Mutating a nanobody against a phage head-tail adaptor

The surface that the nanobody came to cover was made mostly of β-strands, together with a short turn and a loop at the C-terminal end of the chain. It mixed nonpolar side chains with polar and charged ones. It belonged to a putative phage head-tail adaptor of the SPP1 family from Eubacteriales, and the sequence used may be a single domain of that protein. All structures and binding outcomes described here were computed, not measured.

Target sequence: MNPGILRHKINILTTTEGTNEAGDTILIPSVYKTVWASVSPVSGKDYLEAKKLQAELTYKFILRYTSGVTPDMQIEFKGRIFLIQDILNPLEINETIEIMAIERVIKNG

Starting nanobody sequence: QVQLQESGGGLVQPGGSLRLSCAASGTILKYTYMGWYRQAPGKERELVASIIVNDQTYYAESVEGRFTISRDNVKNTLYLQMNSLKPEDTAMYYCRDLFTDSWGQGTQVTVSS

Residues were numbered sequentially along each chain, without an antibody numbering scheme. A script chose the mutations, which fell in the nanobody's three binding loops, CDR1, CDR2 and CDR3. Each variant was compared with the parent sequence, meaning the top-ranked design at that point. The starting nanobody could not be placed on the target with confidence, so there were no dependable contacts to begin from.

The first variant, Y31W in CDR1, ranked worse than the parent sequence. Tryptophan offers a larger ring system than tyrosine and lacks its hydroxyl. Neither design had a reliable position on the target, so contacts could not explain the difference.

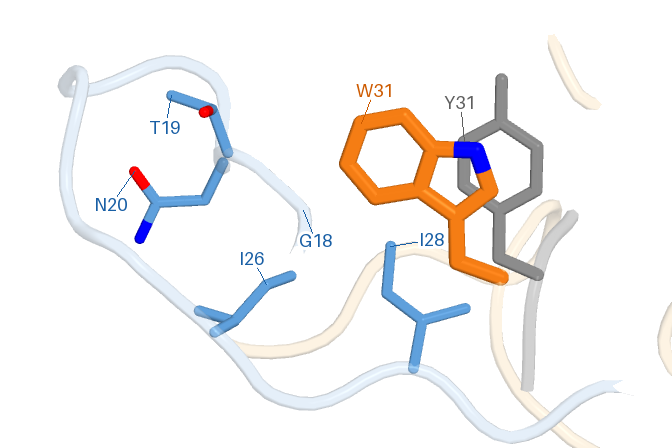
Y31W with target Thr19, Asn20, Ile26 and Ile28; in the close-ups the old side chain is gray, the new one orange and the target's residues blue. Throughout, dashed lines are the polar contacts of just the one model drawn; the text counts only contacts that most of the models share.

Pairing Y31E with S50A in CDR2 also ranked worse. One mutation traded a ring for a negative charge, and the other removed a hydroxyl able to form hydrogen bonds. The placement stayed uncertain, and the two effects could not be separated.

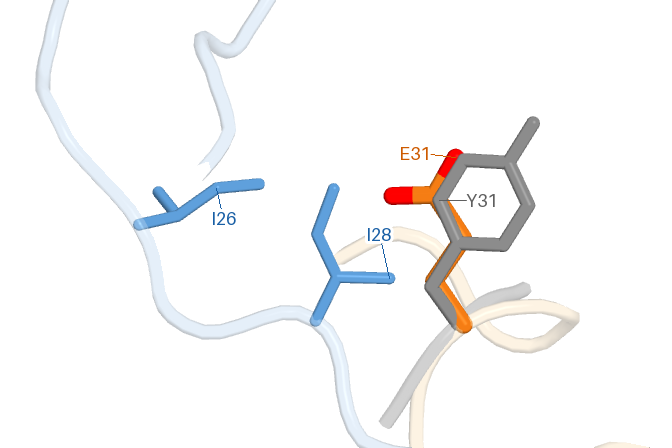
Y31E with target Ile26 and Ile28.

A variant carrying I52F in CDR2 and L98F in CDR3 ranked below the parent sequence. Both mutations exchanged a branched aliphatic side chain for a larger, flat ring. Such rings can bury more surface when there is room for them, but no trustworthy interface emerged here.

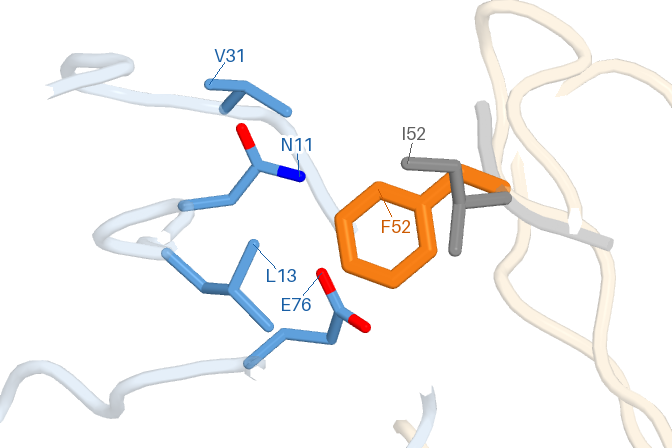
I52F with target Asn11, Leu13, Val31 and Glu76.

I52R, made alone, ranked worse. It put a long, positively charged side chain in place of a nonpolar one in CDR2. Arginine can form salt bridges, although the model was too uncertain to show whether it had a partner.

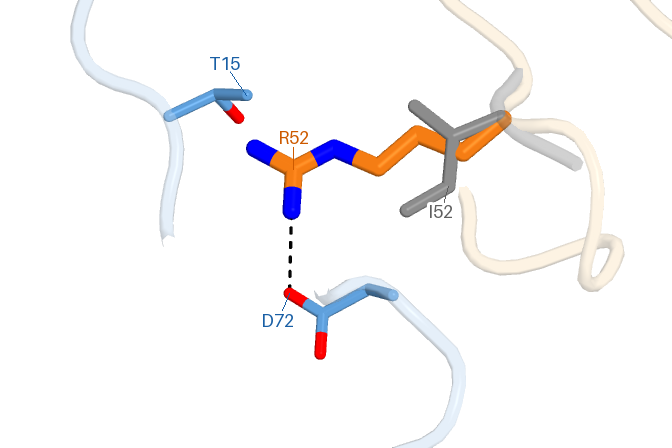
I52R with target Thr15 and Asp72, the old binder superimposed on the new pose.

Y31F together with D101Y in CDR3 gave a worse ranking. Nanobody position 31 lost its hydroxyl, while position 101 exchanged a negative charge for a hydroxyl-bearing ring. With the binding mode unresolved, either mutation or both could have been responsible.

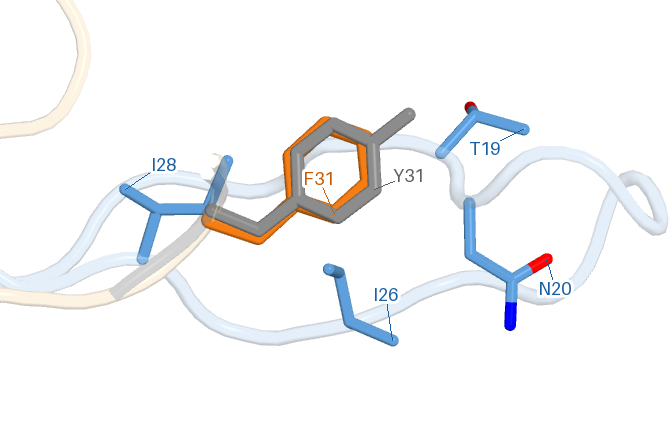
Y31F with target Thr19, Asn20, Ile26 and Ile28, the old binder superimposed on the new pose.

The CDR3 mutation L98P ranked worse as well. Proline restricts the backbone and removes an amide hydrogen, so it may have disturbed this short loop. No dependable contacts were available to check that idea.

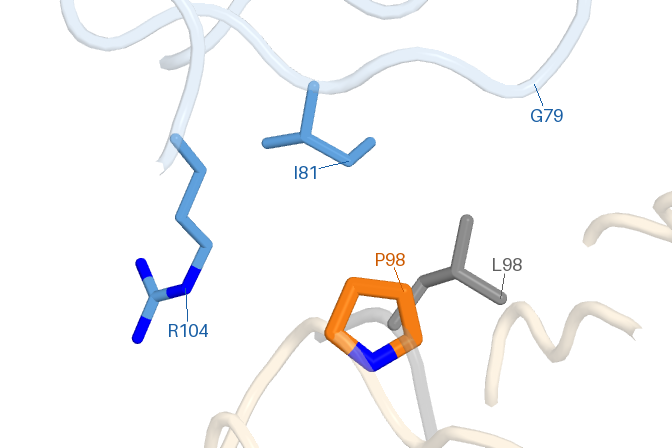
L98P with target Gly79, Ile81 and Arg104.

With Y33F in CDR1, the ranking stayed about the same, and the parent sequence was retained. The mutation kept the ring and removed only its hydroxyl. That suggested the hydroxyl mattered little in this background, though the nanobody's placement remained in doubt.

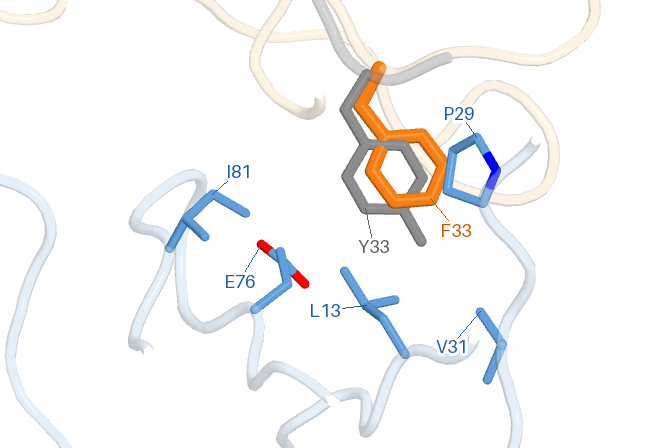
Y33F with target Leu13, Pro29, Val31, Glu76 and Ile81.

Combining Y33K with I52V ranked worse. A flexible, charged chain replaced the CDR1 ring, and the CDR2 side chain became one carbon smaller. Both could reduce nonpolar contact, but there was no credible complex in which to see such a loss.

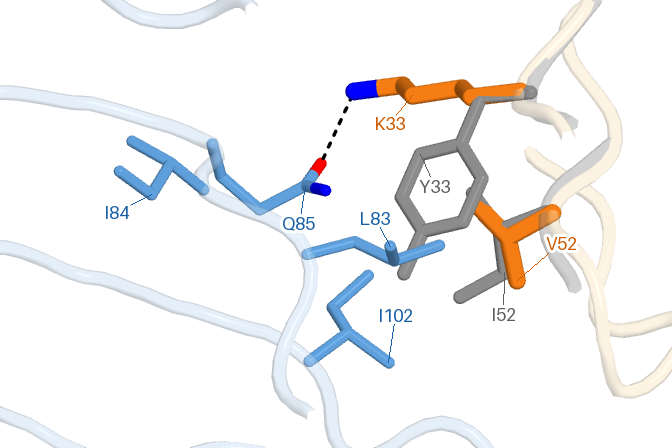
Y33K and I52V with target Leu83, Ile84, Gln85 and Ile102, the old binder superimposed on the new pose.

The ranking was also worse for Y33W with L98M. These mutations enlarged the CDR1 ring and gave CDR3 a more flexible, unbranched side chain. Both changes were fairly conservative, and the uncertain model left the result unexplained.

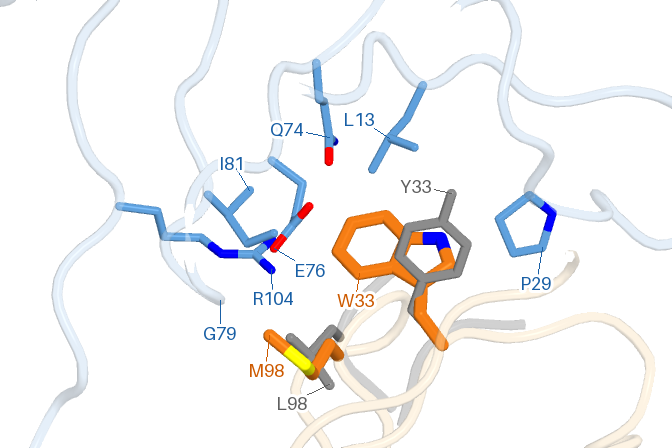
Y33W and L98M with target Leu13, Pro29, Gln74, Glu76, Gly79, Ile81 and Arg104.

F99N in CDR3 ranked worse than the parent sequence. A small polar amide took the place of a broad nonpolar ring. The ring may have been useful, but neither design was placed well enough to show how.

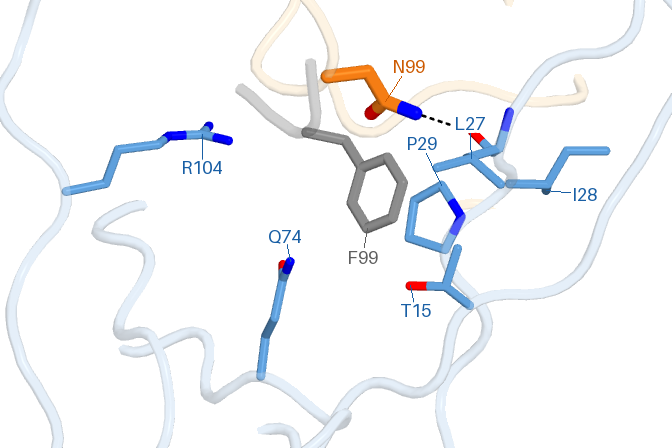
F99N with target Thr15, Leu27, Ile28, Pro29, Gln74 and Arg104.

At the same position, F99Y ranked worse too. The ring survived and merely gained a hydroxyl, so being aromatic was apparently not enough. Added length or polarity might have been the cost, though no reliable contacts supported either reading.

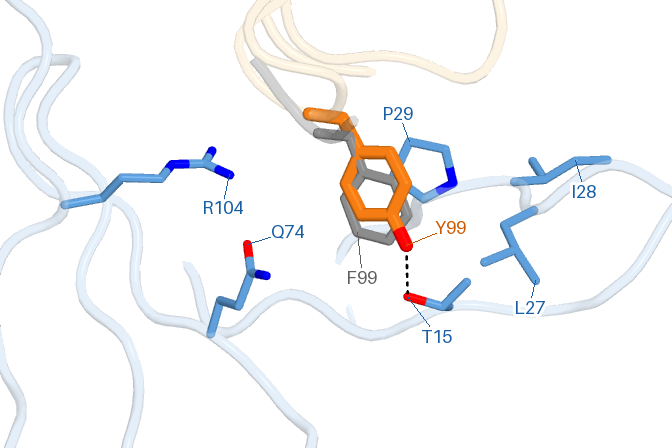
F99Y with target Thr15, Leu27, Ile28, Pro29, Gln74 and Arg104.

The variant with F99A ranked worse. Alanine kept the position nonpolar while reducing it to a methyl group. The pose was still unsettled, but the results for asparagine, tyrosine and alanine together suggested a preference for a large side chain without polar groups.

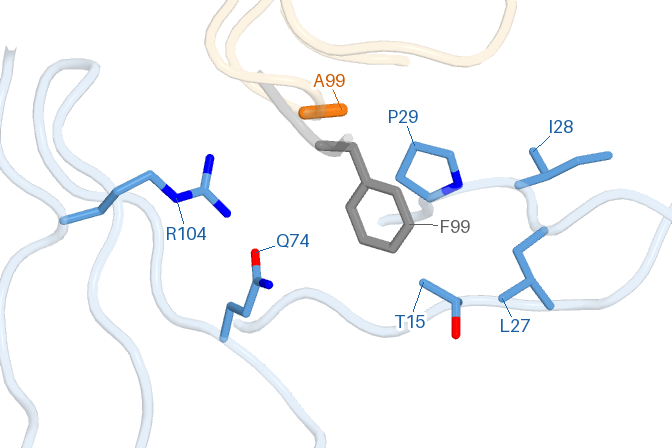
F99A with target Thr15, Leu27, Ile28, Pro29, Gln74 and Arg104.

Next door, L98S ranked below the parent sequence. Serine gave up most of leucine's bulk in return for a hydroxyl close to the backbone. The model again offered no firm contacts to account for the outcome.

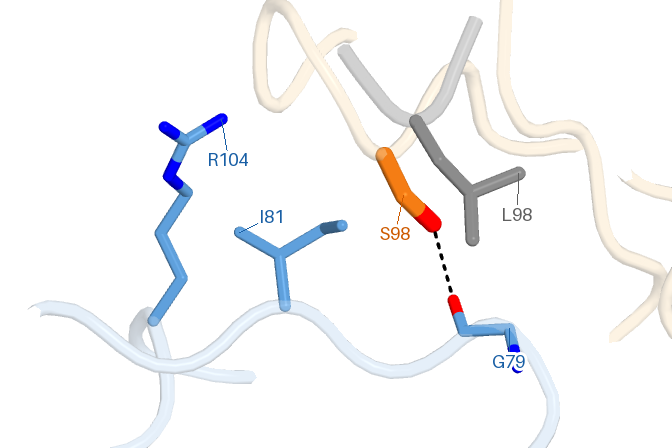
L98S with target Gly79, Ile81 and Arg104.

In CDR2, V53W ranked worse. It swapped a compact side chain for the largest one available. The extra nonpolar surface did not lead to a well-defined complex, and the reason for the decline was unclear.

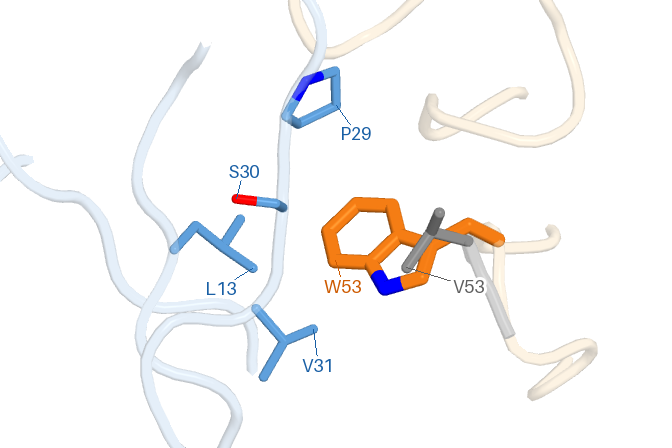
V53W with target Leu13, Pro29, Ser30 and Val31.

Q56Y, further along CDR2, produced a worse ranking. Tyrosine can still form hydrogen bonds but is bulkier and stiffer than glutamine. Without a believable placement, the result could not be tied to any target residue.

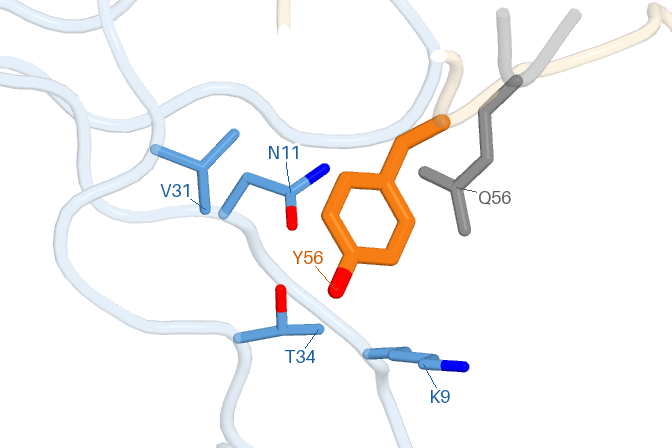
Q56Y with target Lys9, Asn11, Val31 and Thr34.

D101F in CDR3 ranked better and became the parent sequence. The nanobody now took up a pose that could be interpreted, with its Phe101 resting against target Leu83. A charged aspartate is costly to bury beside leucine, whereas a phenyl ring suits that setting, which plausibly explained the gain. The earlier D101Y had also introduced a ring, but it carried a hydroxyl and came with Y31F, so it was not a clean comparison.

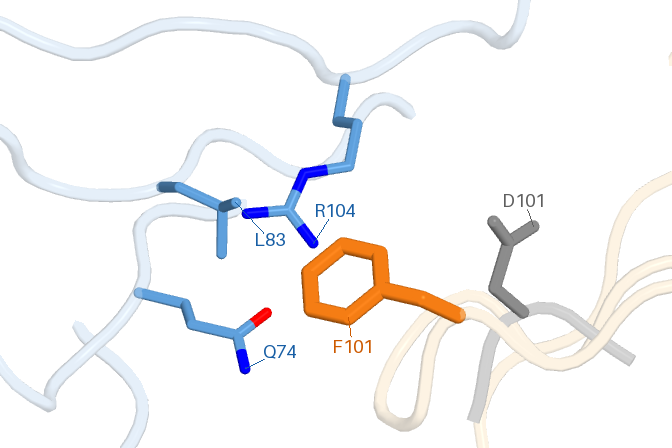
D101F with target Gln74, Leu83 and Arg104.

Adding I52T and L98Q to this parent sequence gave a variant that ranked far better, and both mutations were carried forward. In CDR2, Ile52 had lain against target Glu76 and Gly79, which the smaller Thr52 only grazed. In CDR3, Leu98 had contacted target Ile81, whereas Gln98 formed a hydrogen bond to the backbone of target Gly79.

Neighboring contacts shifted too. Nanobody Ser50 moved its hydrogen bond from the backbone of target Gly79 to that of Lys78. Nanobody Tyr33 left target Leu13 and met Glu76, while nanobody Tyr58 lost contact with target Gly79.

Glycine leaves its backbone accessible, and glutamine may have had the reach and polarity to use it. That would fit the poorer result with the shorter serine, although L98S was made in a different background. Threonine may also have been easier to accommodate beside the target's charged Glu76. Since neither mutation was tried alone, the large gain could be credited only to the pair.

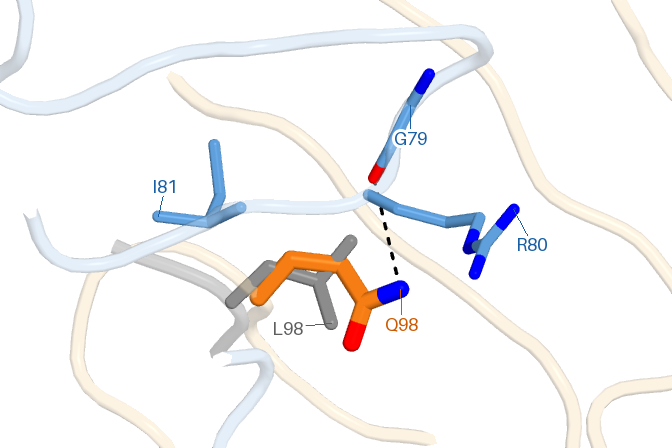
L98Q with target Gly79, Arg80 and Ile81.

F99I, made on the updated parent sequence, ranked worse and was dropped. Nanobody Phe99 had spanned target Leu13, Thr15, Leu27, Ile28 and Pro29. Isoleucine kept Leu27 and Pro29 and reached Ile81, but lost Leu13, Thr15 and Ile28. Elsewhere, nanobody Tyr31 lost target Ile28, while nanobody Tyr33 and Gln98 gained contacts with target Leu13 and Ile81, respectively. The smaller, branched side chain probably covered this largely nonpolar patch less well than a flat ring, in keeping with the earlier preference for phenylalanine.

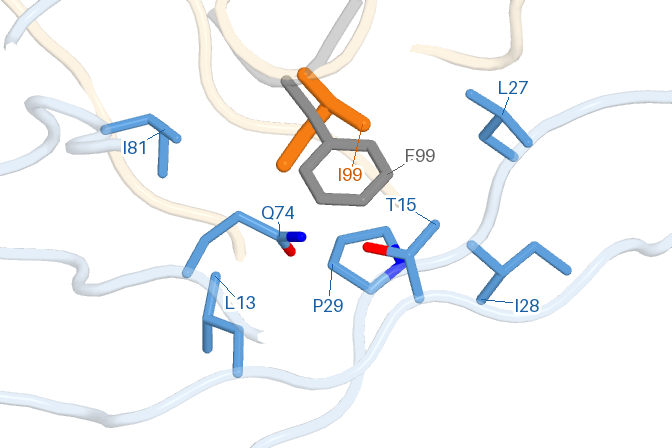
F99I with target Leu13, Thr15, Leu27, Ile28, Pro29, Gln74 and Ile81.

The best design overall carried I52T, L98Q and D101F. It ranked far better than the starting nanobody, and its predicted interface was of moderate confidence.

Final nanobody sequence: QVQLQESGGGLVQPGGSLRLSCAASGTILKYTYMGWYRQAPGKERELVASITVNDQTYYAESVEGRFTISRDNVKNTLYLQMNSLKPEDTAMYYCRDQFTFSWGQGTQVTVSS

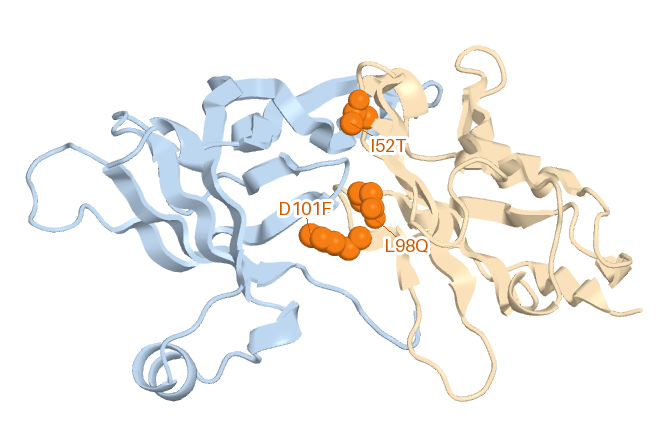
The whole final complex, with the target pale blue, the nanobody pale orange and the side chains that differ from the start as orange spheres.

The predictions favored a binder that brought two phenyl rings to this surface from CDR3. Nanobody Phe99 covered the target patch formed by Leu13, Thr15, Leu27, Ile28 and Pro29, while Phe101 lay against target Ile81, Leu83 and Arg104. CDR1 extended the coverage, with nanobody Ile28 on target Ile26, Tyr31 on target Ile28, and Tyr33 on target Pro29, Glu76 and Ile81.

Alongside the rings, the favored design offered polar side chains to the target's backbone. Nanobody Gln98 formed a modelled hydrogen bond to target Gly79, Ser50 to target Lys78, and Arg96 to target Arg104. Nanobody Tyr58 and the framework residue Leu47 flanked the target's turn at Lys78 and Arg80, respectively. At nanobody position 52, a small polar threonine was favored in combination with Gln98.

The predictions argued against keeping aspartate at nanobody position 101, and against making position 99 smaller or more polar, even by a hydroxyl. Tryptophan at 31 or 53, arginine at 52, tyrosine at 56, and proline or serine at 98 were also disfavored, though only in a background with no reliable pose. Overall, the computed preference was for nonpolar rings over the target's hydrophobic strand residues, with hydrogen-bonding side chains where its backbone was within reach.